Client: I have a nanobody designed against a site-specific integrase from Kouleothrix sp., possibly just one domain of it. How does it sit?

Target: MNKRTVKVKAKLVKANLIVSEGDGWRVEYDRVTKDYVSYVKGRGYIGSSAKPLEAQQRCQAYAAEALTRAAA

Starting nanobody: EVQLQASGGGFVQPGGSLRLSCAASGATSGVYLMGWFRQAPGKEREFVSAIKWGPDTKHYYADSVKGRFTISRDNSKNTVYLQMNSLRAEDTATYYCAWRRTTLDWEVSEYWGQGTQVTVSS

Predicted starting complex, target first:
Amino acid sequence: MNKRTVKVKAKLVKANLIVSEGDGWRVEYDRVTKDYVSYVKGRGYIGSSAKPLEAQQRCQAYAAEALTRAAA
Amino acid sequence: EVQLQASGGGFVQPGGSLRLSCAASGATSGVYLMGWFRQAPGKEREFVSAIKWGPDTKHYYADSVKGRFTISRDNSKNTVYLQMNSLRAEDTATYYCAWRRTTLDWEVSEYWGQGTQVTVSS
Repeated sequence: MNKRTVKVKAKLVKANLIVSEGDGWRVEYDRVTKDYVSYVKGRGYIGSSAKPLEAQQRCQAYAAEALTRAAA
Repeated sequence: EVQLQASGGGFVQPGGSLRLSCAASGATSGVYLMGWFRQAPGKEREFVSAIKWGPDTKHYYADSVKGRFTISRDNSKNTVYLQMNSLRAEDTATYYCAWRRTTLDWEVSEYWGQGTQVTVSS
């Protein structure tokens, strides 16, 4: 029997939308899961939140914590 | 690179159950999201379910499957499962898994597995 070979050309899902950003952080809206994704420089993804301000607060707290530890 | 293997599809009667698996291998650091999507012939690919993990774990379901499907992750493996209960004819589709990986900032990569067929015959 011939081996079955399947190539799947996947399409990208809806791209995230940039909501806010600051020094070393970014919040994006995930149009698939319909919530807000928090990213920080040097770590990447640090969580999702239902509200944009919660996602921003998560970024700012994490980025501040990381800078404090690096300076120590 | 991340390589994805989706499996567990098959033929089932209405009201039956199937469990899909999506296993990731290769460079999996930074992977934080797995989503299941499906596509029936002549229709657009639609979202089914997703799981995000990190400091907390979040589960997501399309309205059409909420209460019937359960997404889960094996904490010790790069494998995610979709338990599909109370299957209906309209659940017939090719099911695809996709994983989202981020770098050390906000550069995001997405990886898609080959589809697995689910057929629910009335």

Consultant: Every structure and effect I describe comes from a computer model of the interface, and none is measured. Numbering is sequential along each chain, with no antibody scheme.

The nanobody lies across the target's strands and loops. In CDR3, Trp106 rests against target Gly24, Trp25, Arg26, Tyr39 and Lys41, Leu104 makes backbone hydrogen bonds with target Gly42 and Arg43, and Arg100 forms a salt bridge with target Asp30. Lys52 in CDR2 pairs with target Asp30 and Asp35, and Tyr32 in CDR1 hydrogen-bonds to target Tyr39. Framework Phe37 and Phe47 cover target Val32. This design is our first reference.

Client: Does Y32I/W106D reduce affinity for the target?

Consultant: Yes, predicted affinity falls. Ile32 lies against target Tyr39 but cannot hydrogen-bond to it. Asp106 keeps none of the tryptophan's steady contacts, and the pose moves. A small, charged side chain probably suits that broad patch poorly.

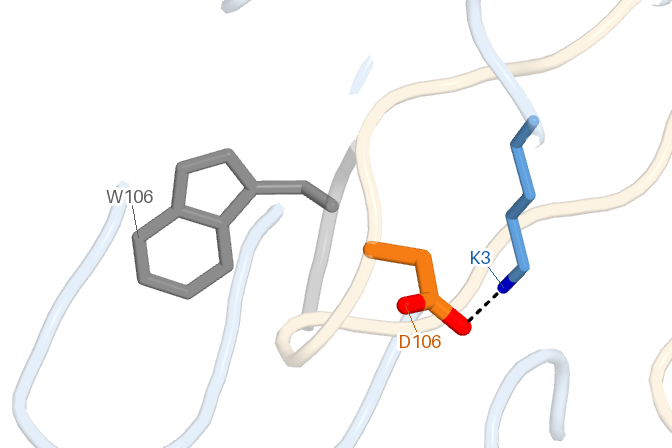
W106D near target Lys3, with the old binder laid onto the new pose; old side chains are gray, new ones orange and target residues blue. Throughout, dashed lines are the polar contacts of just the one model drawn; the description keeps to bonds found in a majority of the models.

Client: Does the Y32F/W106L mutant bind less well than the reference?

Consultant: No, about as well in the model, so the reference stands. The pose shifts, and Phe32 trades the hydrogen bond for packing against target Tyr39. Leu106 contacts target Trp25, Tyr39, Val40 and Lys41, suggesting that a nonpolar side chain can serve here without a ring.

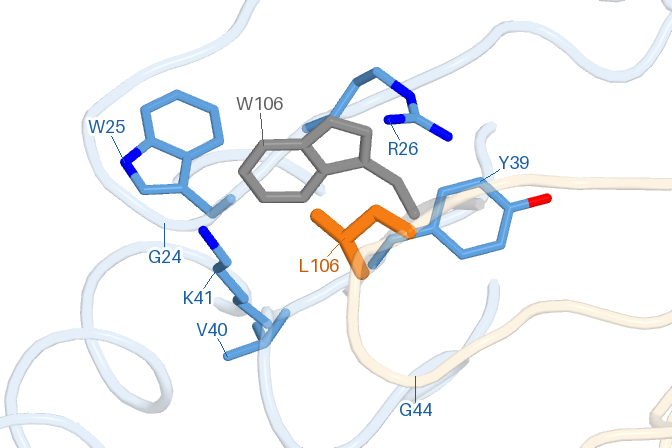
W106L among target Gly24 to Arg26 and Tyr39 to Lys41.

Client: Is binding preserved, improved or reduced after T102S/L104S?

Consultant: Improved, by prediction, and this becomes the reference. Thr102 only rests against target Gly44 and Tyr45, whereas Ser102 hydrogen-bonds to the Tyr45 backbone. Ser104 keeps the backbone bond to target Gly42 but loses the one to Arg43. The new bond at 102 may explain the gain, though the changes come together.

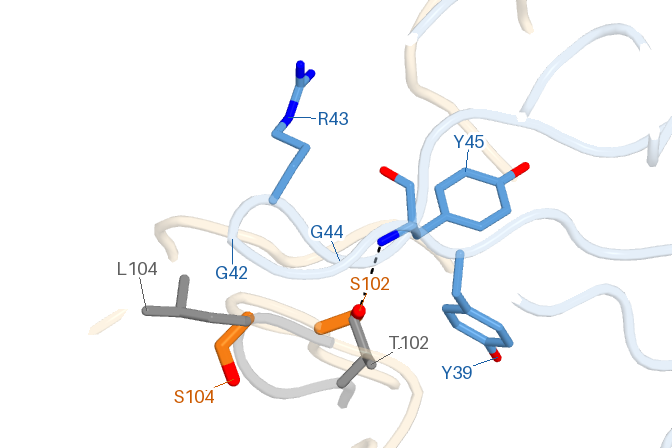
T102S and L104S beside target Tyr39 and Gly42 to Tyr45.

Client: Give me a call on K58T/S102G: keep, cut or indifferent?

Consultant: Cut; modelled binding worsens. Thr58 loses the lysine's contact with target Ser48. Gly102 has no hydroxyl to offer the target's Tyr45 backbone and only grazes its Tyr39. The pose shifts, and either loss could matter.

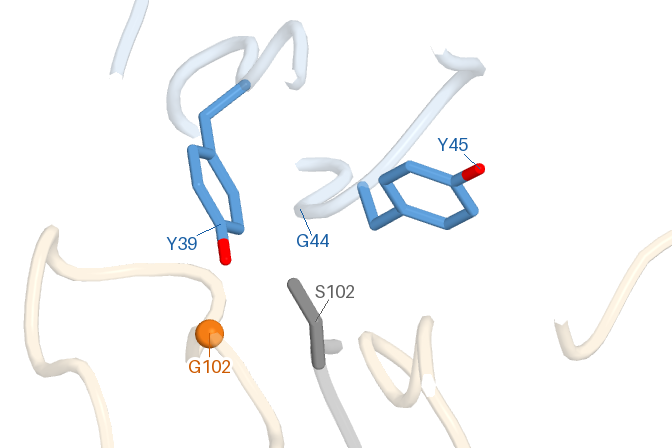
S102G with target Tyr39, Gly44 and Tyr45.

Client: Good or bad for binding: K58T/D105N?

Consultant: Bad, the model says. Thr58 again misses target Ser48, and Asn105 merely brushes target Lys41, which the aspartate rests against. Binder Lys52 also loses its links to target Asp30 and Thr33, so the cost may extend beyond the changed positions.

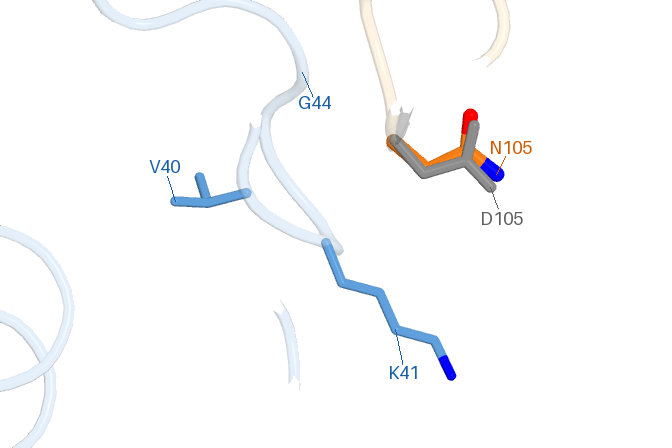
D105N near target Val40, Lys41 and Gly44.

Client: Does Y32I/W106M lower affinity?

Consultant: No, computed affinity seems steady, and the reference stays. Ile32 again gives up the hydrogen bond to target Tyr39, but Met106 covers much of the tryptophan's patch, with a backbone hydrogen bond to target Arg26. That points to Asp106 as the problem in the earlier Ile32 mutant, although the backgrounds differ.

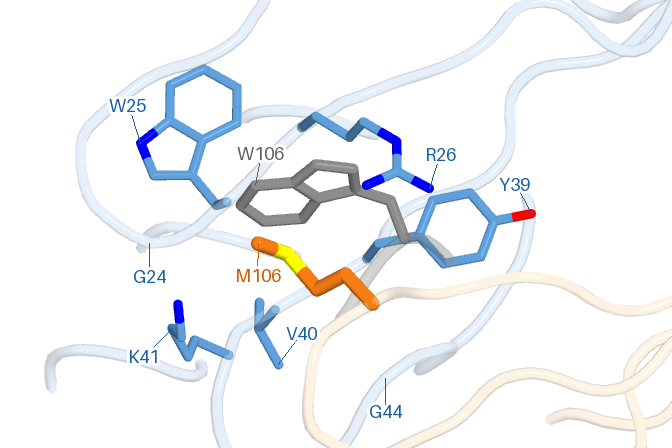
W106M among target Gly24 to Arg26 and Tyr39 to Lys41.

Client: Does R100H/S104G bind less well than the reference?

Consultant: Yes, it is expected to. His100 touches target Leu12 and forfeits the salt bridge to target Asp30. Gly104 retains the backbone bond to target Gly42, so I suspect the lost charge pair, though glycine may also loosen the loop.

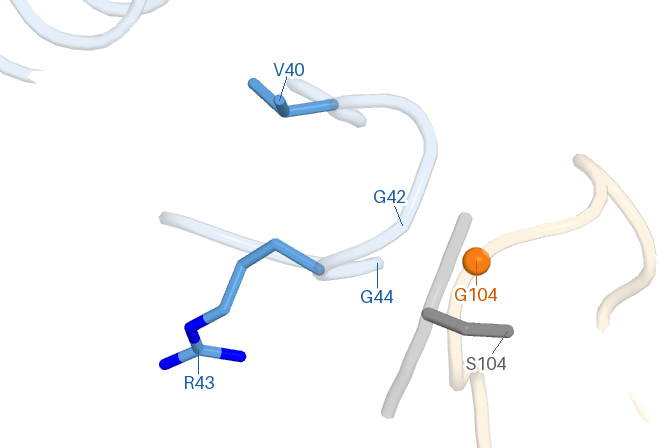
S104G beside target Val40 and Gly42 to Gly44.

Client: With S104L/D105S, is binding preserved, improved or reduced?

Consultant: Reduced, in the prediction. Leu104 keeps the backbone bond and adds packing against target Gly42 and Arg43, but Ser105 loses contact with target Lys41. Removing a negative charge beside that lysine is a plausible cost.

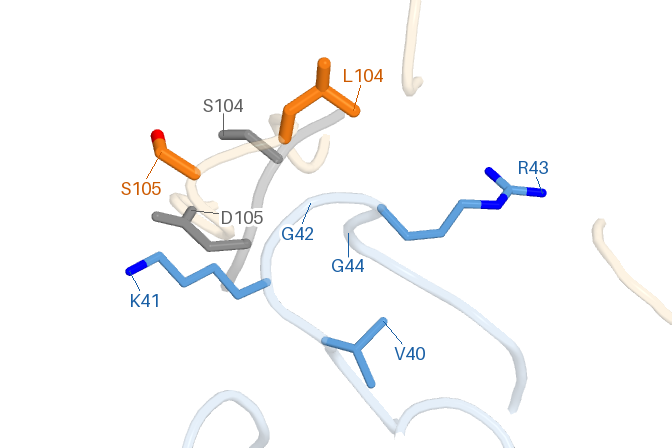
S104L and D105S along target Val40 to Gly44.

Client: Keep, cut or indifferent on T103V/E110L?

Consultant: Cut; predicted binding weakens. Leu110 settles against target Val13, which the glutamate hardly reaches, while Val103 loses the threonine's already faint contacts. The pose moves and binder Ser104 loses its bond to target Gly42, which may outweigh the new nonpolar contact.

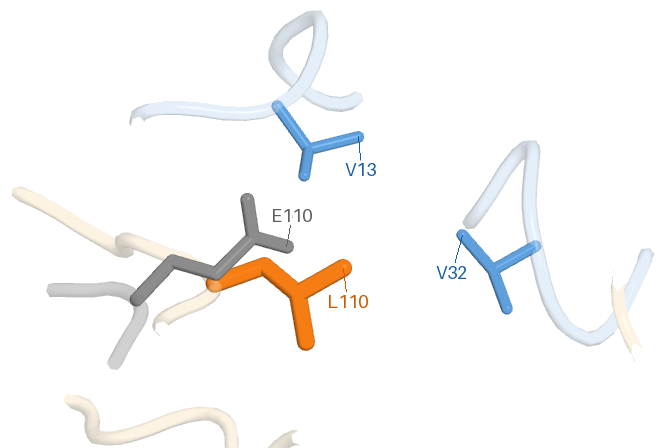
E110L with target Val13 and Val32, the old binder laid onto the new pose.

Client: Is T103W/W106Y good or bad for binding?

Consultant: Bad, as computed. Trp103, like the threonine, only skims target Gly42 to Gly44. Tyr106 covers the tryptophan's patch and adds hydrogen bonds to the backbone of target Gly24 and Trp25. These contacts don't explain the decline.

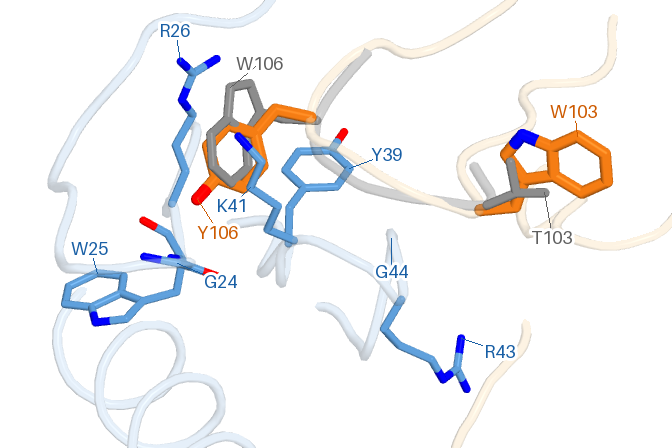
T103W and W106Y with target Gly24 to Arg26, Tyr39, Lys41, Arg43 and Gly44.

Client: Does K52R/D105W reduce affinity?

Consultant: Yes, modelled affinity drops. Arg52 preserves the lysine's salt bridges to target Asp30 and Asp35, and Trp105 rests on target Gly24 and Lys41. Little contact is lost, but as with Asn105 and Ser105, a negative charge near that lysine disappears and may be missed.

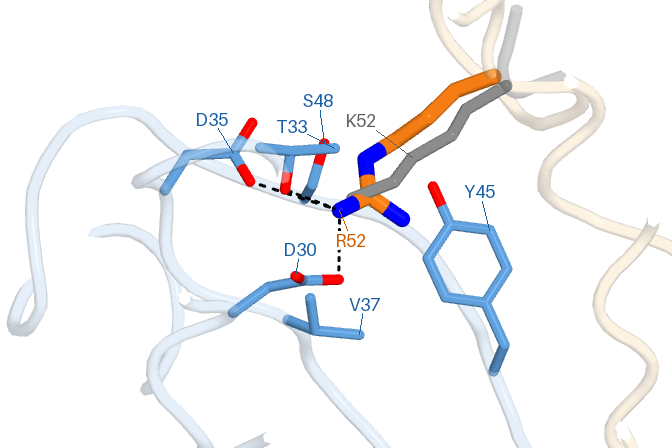
K52R with target Asp30, Thr33, Asp35 and Ser48.

Client: Does the R100F/S104P mutant bind less well than the reference?

Consultant: Yes, less well by prediction. Phe100 gives up the salt bridge to target Asp30 and finds no steady partner, and the pose shifts. Pro104 still makes the backbone bond to target Gly42, so position 100 is the likelier cause.

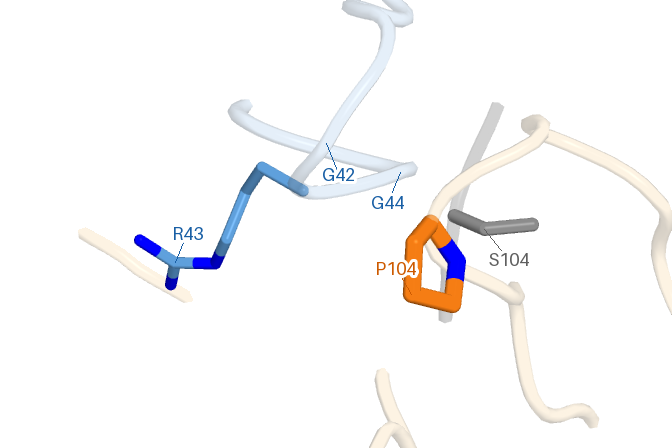
S104P beside target Gly42, Arg43 and Gly44.

Client: Is binding preserved, improved or reduced following Y32E/S104L?

Consultant: Improved in the model, making this the new reference. Glu32 hydrogen-bonds to target Tyr39, as the tyrosine does, and also packs against it, despite sitting near the like charge of target Asp30. Leu104 adds packing against target Gly42 and Arg43, this time with binder Asp105 intact. The pose adjusts, with binder Trp53 and Lys58 bonding to the backbone of target Tyr45 and Ser48 respectively. Neither change can take sole credit.

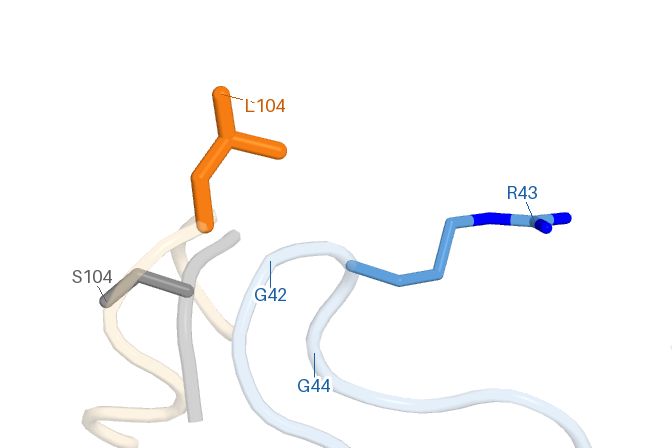
S104L beside target Gly42, Arg43 and Gly44.

Client: Your call on A50Q/W106Q: keep, cut or indifferent?

Consultant: Cut; predicted binding is far worse. Gln50 just grazes target Asp30 and Thr33, where the alanine has no steady contact. Gln106 loses the tryptophan's entire patch, the pose moves, and binder Glu32 lets go of target Tyr39. As with aspartate, a strongly polar side chain seems unable to anchor position 106.

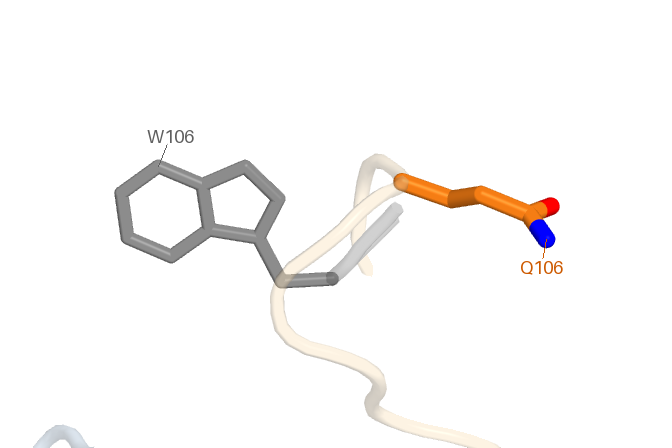
W106Q, with the old binder laid onto the new pose and no target residue close enough to draw.

Client: Good or bad for binding: K58V/E107V?

Consultant: Very bad, by prediction. Val58 loses the lysine's hydrogen bond to the target's Ser48 backbone, while neither Glu107 nor Val107 has a steady contact. The pose shifts, breaking contacts with target Ala10, Leu12 and Val13. As with threonine, a short side chain at 58 may lack reach, but the contacts don't fully explain so large a drop.

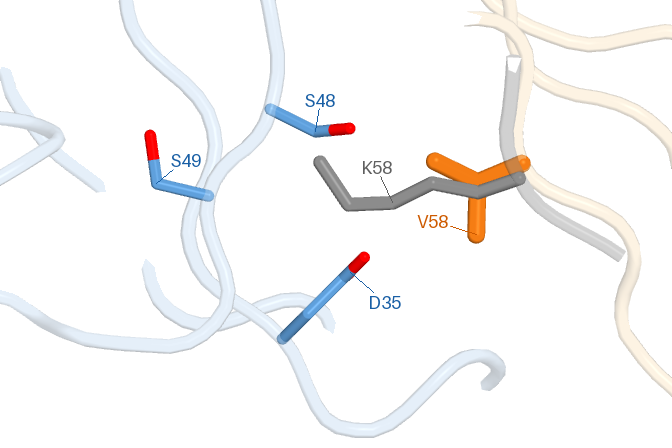
K58V near target Asp35, Ser48 and Ser49.

Client: Does R100E/W106L reduce affinity?

Consultant: Yes, predicted affinity falls sharply, and the model cannot place the nanobody with confidence, so I have no new contacts to describe. Leu106 is tolerated in an earlier mutant, which casts suspicion on Glu100: it puts a negative charge where arginine pairs with target Asp30.

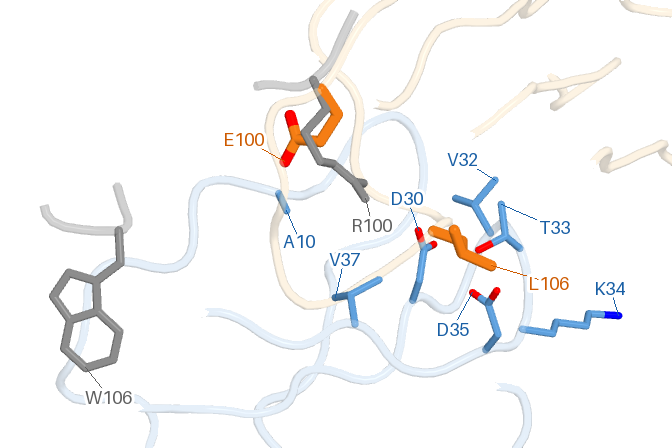
R100E and W106L laid onto the reference's pose, with target Ala10, Asp30, Val32 to Asp35 and Val37.

Client: Does L33R/R100K bind less well than the reference?

Consultant: Yes, in the model. Arg33 and Lys100 both form salt bridges with target Asp30, but Leu33's contact with target Leu12 and Arg100's with target Ala10 are gone. The pose shifts, and the framework leaves target Val13. Extra charge pairing apparently doesn't repay the lost packing.

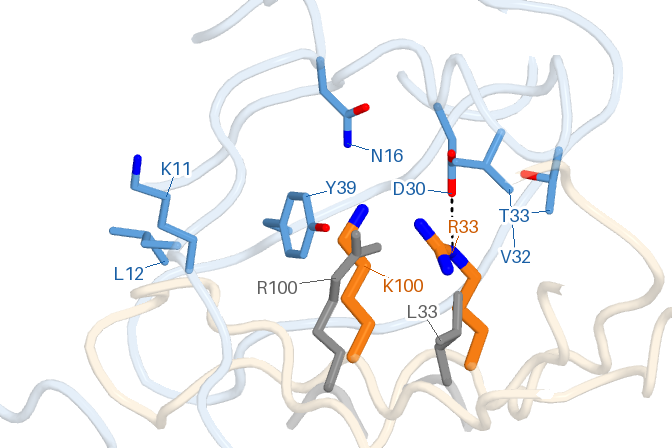
L33R and R100K with target Leu12, Asp30, Val32 and Thr33.

Client: Which design is best overall?

Consultant: The Y32E/S104L mutant. Since Leu104 is restored, it differs from the start only by Y32E/T102S. Its predicted binding is far better than the start's, with moderate confidence in the interface.

Final nanobody: EVQLQASGGGFVQPGGSLRLSCAASGATSGVELMGWFRQAPGKEREFVSAIKWGPDTKHYYADSVKGRFTISRDNSKNTVYLQMNSLRAEDTATYYCAWRRSTLDWEVSEYWGQGTQVTVSS

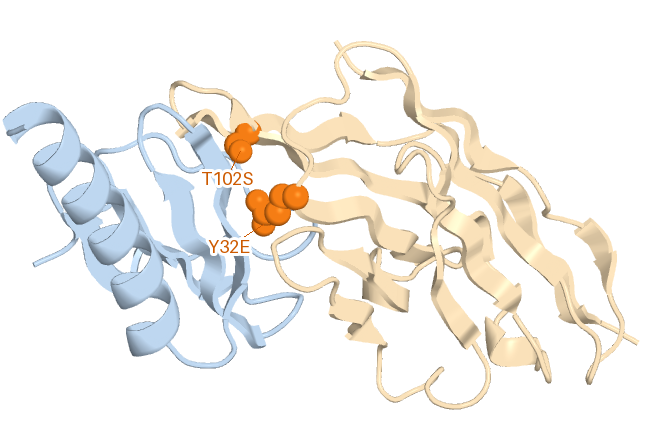
The whole final complex, with the target pale blue, the binder pale orange and side chains that differ from the start as orange spheres.

Client: So what does this target want from a binder?

Consultant: With changes always paired, the lessons are inferences. The predictions favor a large, mainly nonpolar side chain at binder position 106, between the target's Gly24 to Arg26 and Tyr39 to Lys41 stretches. Tryptophan works, and methionine or leucine can be tolerated. They favor Arg100 and Lys52 facing the target's acidic Asp30 and Asp35, and long Lys58 reaching its Ser48.

Along the target's Tyr39 to Tyr45 edge, they favor hydrogen bonds from binder Glu32, Ser102 and the Leu104 backbone, with Asp105 kept negative. Binder Leu33, Phe37 and Phe47 supply nonpolar cover for target Leu12, Val13 and Val32.

The predictions weigh against aspartate or glutamine at 106, short side chains at 58, neutralizing 105, trading nonpolar packing for extra charge, and replacing Arg100, especially with an acid.